Researcher: The target is a PemK/MazF family toxin from a type II toxin-antitoxin system in Alcaligenaceae.

Target sequence: MSGRGSLVTVAFQGDLGKPRPALIIQSDLLAEMQSVIVCPITSDIRDTAFRVTIEPNPANGLQSLSQVMVDKIATLSRSKIGKTIGQLDSERMRAVERTLLWVVGIA

The binder is a nanobody, numbered sequentially rather than by an antibody scheme: EVQLVESGGGVVQPGRSLRLSCAASGFSFRLYYMHWVRQAPGKGLEWIGNIEFIGVANYNPSLKSLVTISRDDSTNTLYLQMNSLRAEDTAIYYCARGLSLPPIRYLRYWGKGTLVTVSS

Where does it sit?

Modeller: Against the target's loop from I45 to F50, the following stretch through E55, nearby L65, and a helix carrying R98 and W102. All structures and binding effects here are computed rather than measured, and could be mistaken.

Researcher: Explain briefly how Y106N changes binding.

Modeller: It erodes predicted binding, so the starting design remains the current lead. In CDR3, Y106 hydrogen-bonds to target E55 and rests against target L65. Asparagine is probably too short to do both, though the mutant cannot be placed reliably.

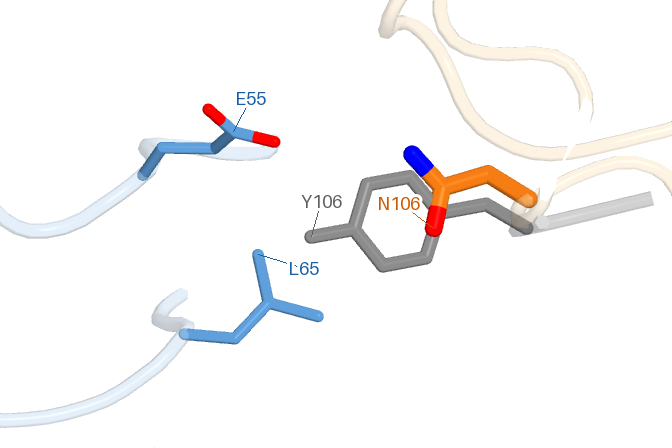
Y106N beside target E55 and L65, with the old side chain gray, the new one orange and target residues blue. Each close-up shows one of several predicted models, with close polar atoms joined by dashes; the discussion ignores those that don't recur across predictions.

Researcher: Should I expect V56F to boost binding?

Modeller: Yes, a boost is predicted, and this becomes the current lead. Either side chain at this CDR2 position lies against target R98, but an aromatic ring may offer arginine a broader surface. Binder Y33 also gains hydrogen bonds to the target backbone at A49 and R51.

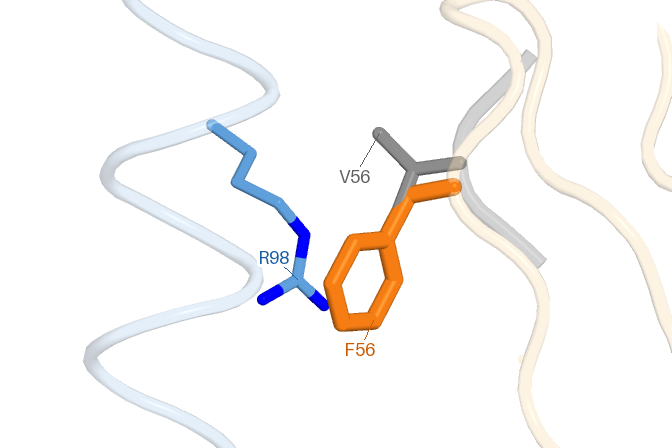
V56F beside target R98.

Researcher: Say what E52Y+F53V+G98H does to the interaction.

Modeller: It greatly loosens the modelled interaction and is dropped. In CDR2, E52 forms a salt bridge with target R98, and F53 contacts target A49, T99 and W102. In CDR3, G98 grazes target D47. Lost charge, reduced packing or crowding could each matter, but the mutant has no dependable placement.

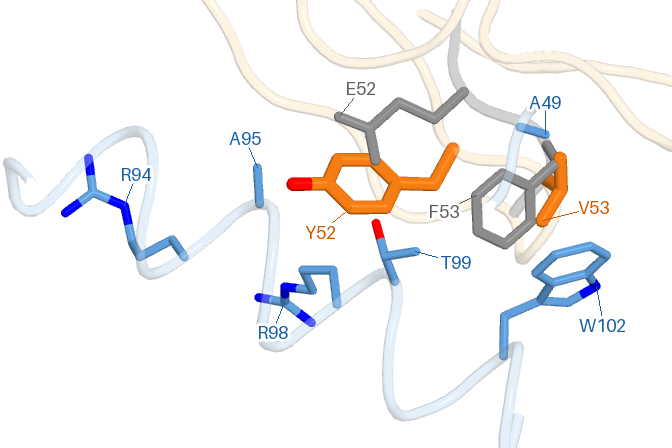
F53V and E52Y near target A49, R98, T99 and W102.

Researcher: Does G98N disrupt association with the target?

Modeller: Yes, severe disruption is predicted, so glycine stays. The mutant's position is uncertain. Since glycine makes so little contact with target D47, its value may lie in its small size or the backbone shapes it allows CDR3.

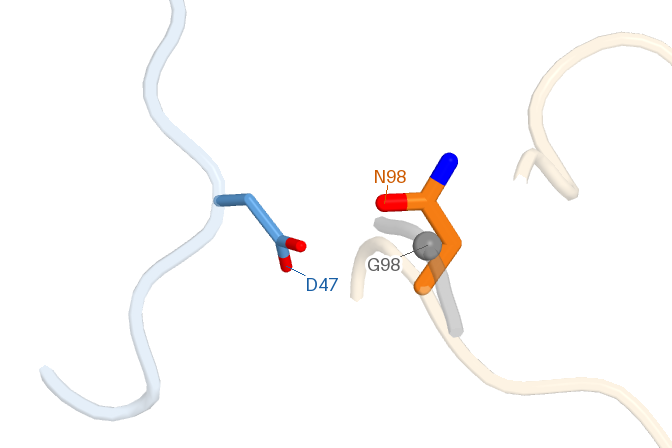
G98N beside target D47.

Researcher: Should L31D+Y33H+R97N go into the affinity-maturation round?

Modeller: No; it is predicted to undermine binding. In CDR1, L31 touches target W102 and shares a backbone hydrogen bond with target A49, while Y33 bonds to the target backbone. Their replacements only brush A49. In CDR3, R97N removes a salt bridge to target D47, and binder Y32 and L99 also lose loop contacts. The blame cannot be assigned to any single mutation.

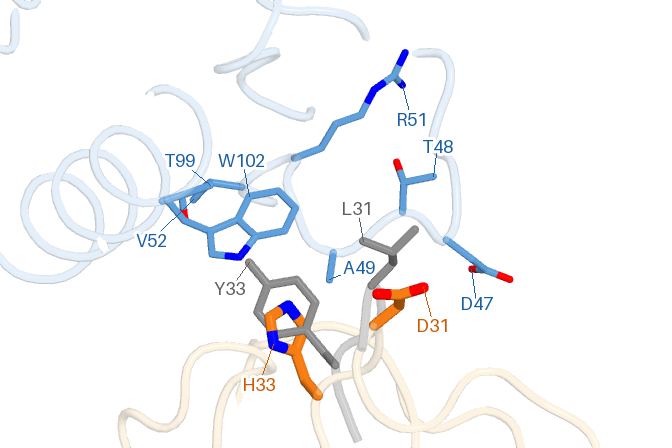
Y33H and L31D near target T48, A49, R51 and W102.

Researcher: How does G98L change binding?

Modeller: It sharply erodes predicted binding and is set aside. Where glycine skimmed target D47, leucine leaves no trustworthy arrangement. Polar and nonpolar replacements both fare badly, suggesting a constraint of space or loop shape.

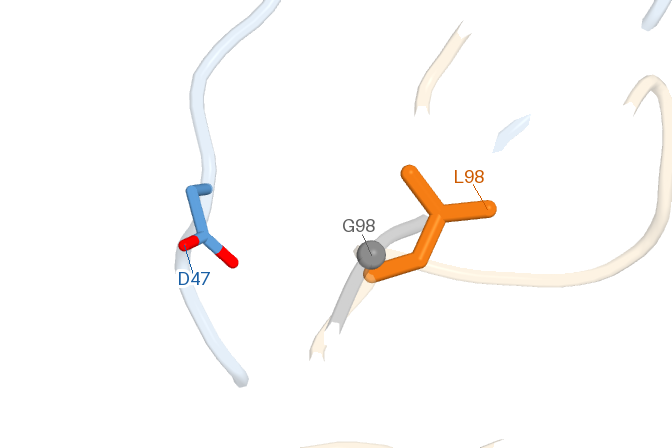
G98L beside target D47.

Researcher: Should I expect a boost from I54V?

Modeller: No, expect essentially no change; the current lead stands. In CDR2, isoleucine meets target R98 and W102, while the shorter valine reaches only W102. Its contact with R98 seems dispensable here.

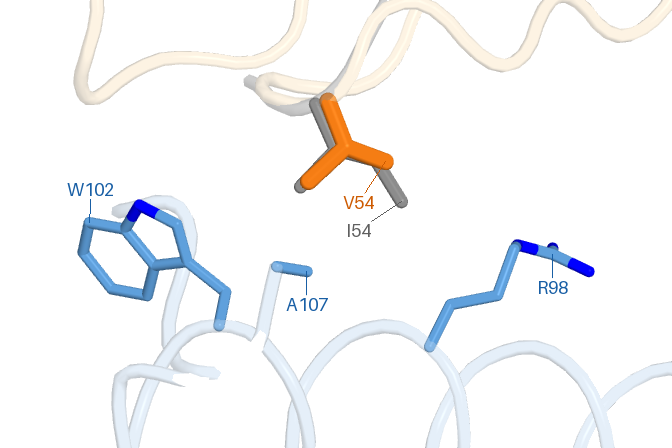
I54V near target R98, W102 and A107.

Researcher: Say what Y109F does to the interaction.

Modeller: Nothing notable; the modelled interaction holds, and tyrosine stays. Either ring at this CDR3 position hardly reaches target D47, so the hydroxyl appears unimportant. Binder Y33 loses its bond to the target's R51 backbone without evident cost.

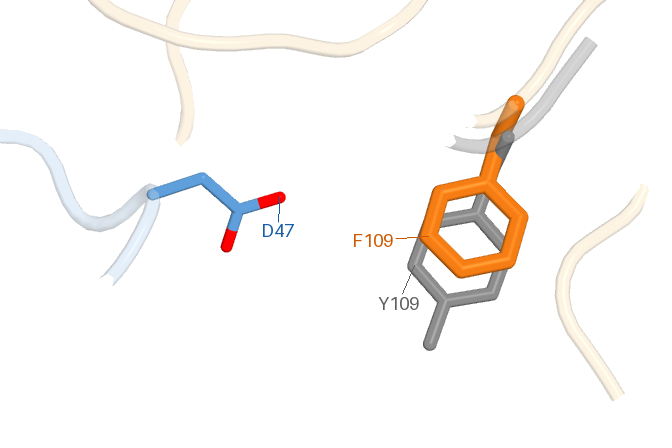
Y109F beside target D47.

Researcher: Does Y106R disrupt association?

Modeller: Yes, predicted association weakens, so we keep tyrosine and its contacts with target E55 and L65. Arginine might seem a natural partner for glutamate, but this mutant has no reliable placement. Together with Y106N, that suggests the aromatic ring matters.

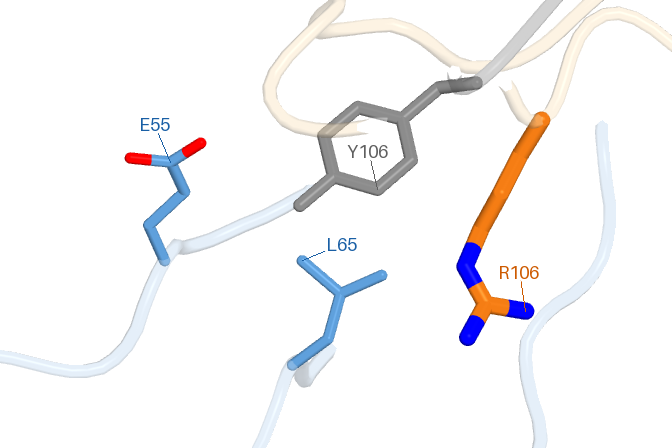
Y106R near target E55 and L65.

Researcher: Should L31Q go into affinity maturation?

Modeller: It is optional; predicted binding seems unaffected, and the current lead retains leucine. Glutamine preserves both the contact with target W102 and the hydrogen bond to target A49. That bond joins backbone to backbone, which may explain the tolerance.

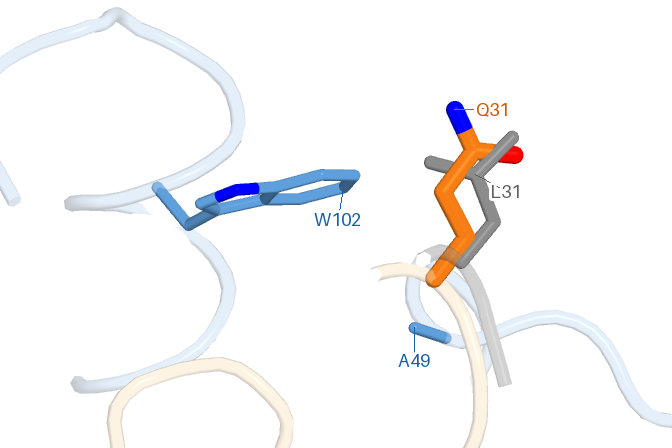
L31Q near target A49 and W102.

Researcher: Explain briefly how L99I changes binding.

Modeller: It erodes predicted binding, so leucine stays. In CDR3, L99 nestles against target I45 and D47; isoleucine's contacts are uncertain. The two are equal in size, but isoleucine branches closer to the backbone, which may spoil the fit.

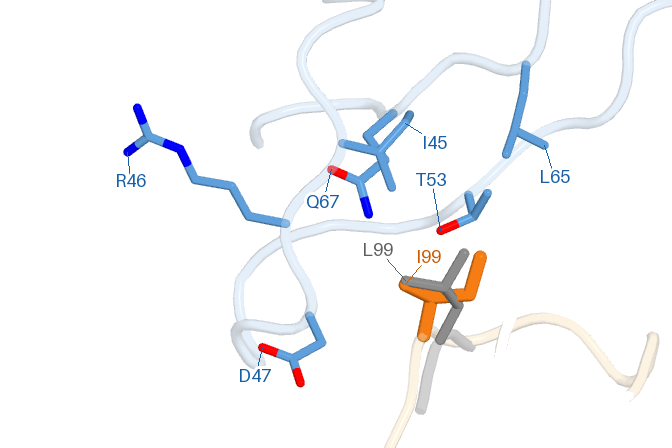
L99I among target I45, R46, D47, T53, L65 and Q67.

Researcher: Should I expect F53P to boost binding?

Modeller: Yes, a large boost is predicted, making this the current lead. Proline keeps contact with target A49 and W102 but gives up T99. Binder I54 trades target R98 for A107, and binder S100 gains a hydrogen bond to the target's R51 backbone, while binder Y33 loses its bonds to the target backbone. Proline may favorably constrain CDR2, but the contacts alone don't explain so large a gain.

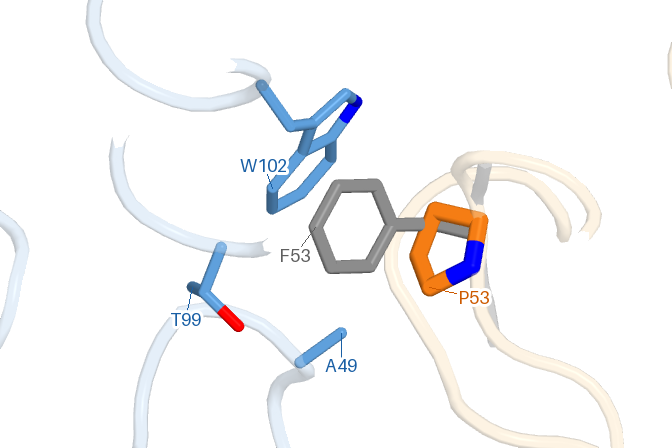
F53P near target A49, T99 and W102.

Researcher: What does Y32R do to the interaction?

Modeller: It loosens the modelled interaction and is not kept. This CDR1 tyrosine lies across target D47 and T48. Arginine retains D47 and hydrogen-bonds to its backbone, but loses T48 and forms no salt bridge. Binder L99 also loses target D47, and binder S100 its bond to target R51. A flat ring may suit this loop better.

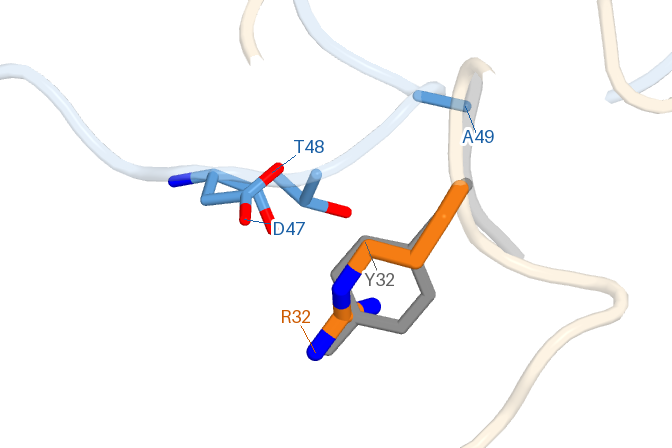
Y32R near target D47, T48 and A49.

Researcher: Does E52A+G98N+L99V disrupt association?

Modeller: Yes, predicted association is badly disrupted, and the current lead stands. The mutations remove the charge facing target R98, replace the glycine near target D47 and shorten the side chain against target I45. The resulting geometry is unclear. G98N was very damaging alone and might suffice, though the others could contribute.

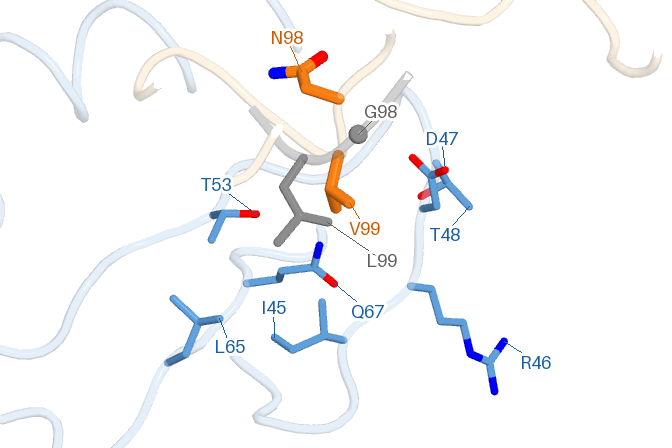
L99V and G98N near target I45, D47, T48 and T53.

Researcher: Should Y32F+P53I+S100G go into affinity maturation?

Modeller: Yes; it is predicted to boost binding and becomes the current lead. Binder F32 still covers target D47 and T48, while binder I53 adds target F50 to A49 and W102. In CDR3, S100G gives up hydrogen bonds to target R51, T53 and R92, leaving a glancing contact with R92. Meanwhile, binder Y33 regains its bonds to the target backbone, and binder I54 meets target R98 again. Better packing may outweigh the lost bonds, but no mutation can take sole credit.

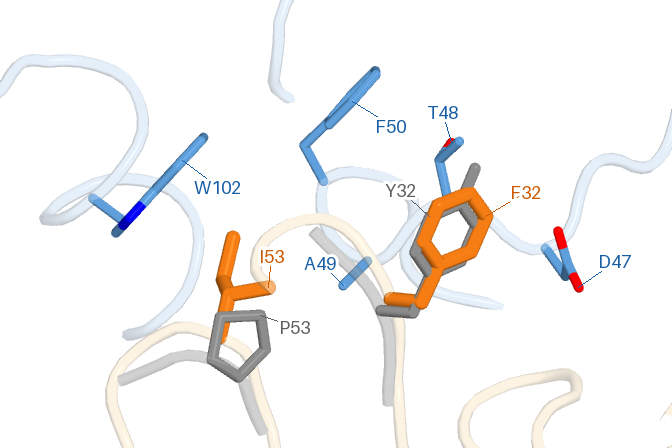
Y32F and P53I near target D47, T48, A49, F50 and W102.

Researcher: Explain briefly how E52Q+F56W+Y106R changes binding.

Modeller: It greatly erodes predicted binding and is dropped. E52Q exchanges the salt bridge with target R98 for hydrogen bonds to target T99 and the A49 backbone. Binder W56 reaches target A107 as well as R98, and binder R106 forms a salt bridge with target E55 while retaining L65. However, binder Y33 loses its bond to target A49, binder I53 its contact there, and binder I54 its contact with target R98. The additions apparently fail to compensate. Y106R was unfavorable alone, but each mutation's share here is unknown.

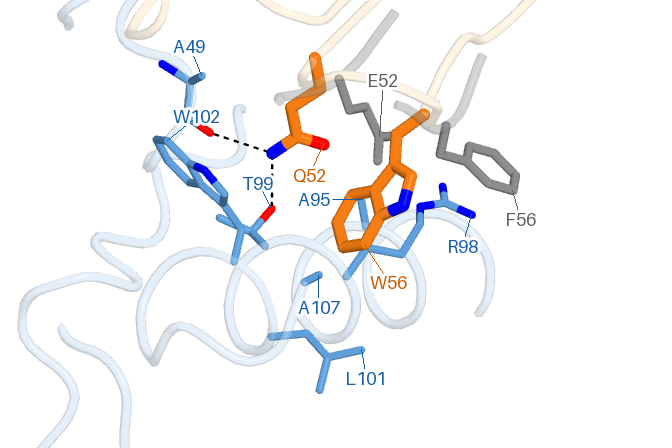
F56W and E52Q near target A49, R98, T99 and A107.

Researcher: Which design is best overall?

Modeller: The one carrying Y32F+F53I+V56F+S100G relative to the start. Its predicted binding is far better, and its interface is confidently modelled.

Its sequence: EVQLVESGGGVVQPGRSLRLSCAASGFSFRLFYMHWVRQAPGKGLEWIGNIEIIGFANYNPSLKSLVTISRDDSTNTLYLQMNSLRAEDTAIYYCARGLGLPPIRYLRYWGKGTLVTVSS

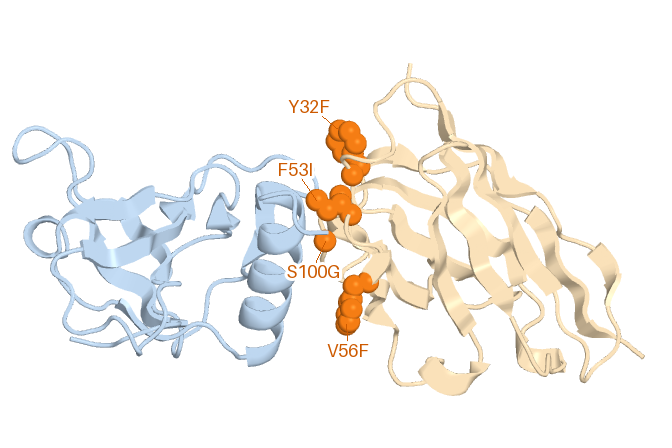
The whole final complex, with the target pale blue, the binder pale orange and side chains that differ from the start as orange spheres.

Researcher: What does this target want from a binder?

Modeller: Along the target's I45 to F50 loop, the predictions favor a binder with an aromatic ring at 32, glycine at 98 and leucine at 99, accompanied by Y33 bonding to the target backbone. Toward the target's R98 and W102, they favor phenylalanine at binder position 56 and a compact nonpolar residue at 53: proline, or isoleucine alongside F32 and G100. Against target E55 and L65, they prefer tyrosine at binder position 106.

The best design also retains salt bridges from binder E52, R97 and R105 to target R98, D47 and E55, respectively, although no mutant isolates their value. The binder appears to tolerate glutamine at 31, valine at 54 and phenylalanine at 109. The predictions argue against adding a side chain at 98, branching near the backbone at 99, or trading the rings at 32 and 106 for arginine simply because an acidic target residue is nearby.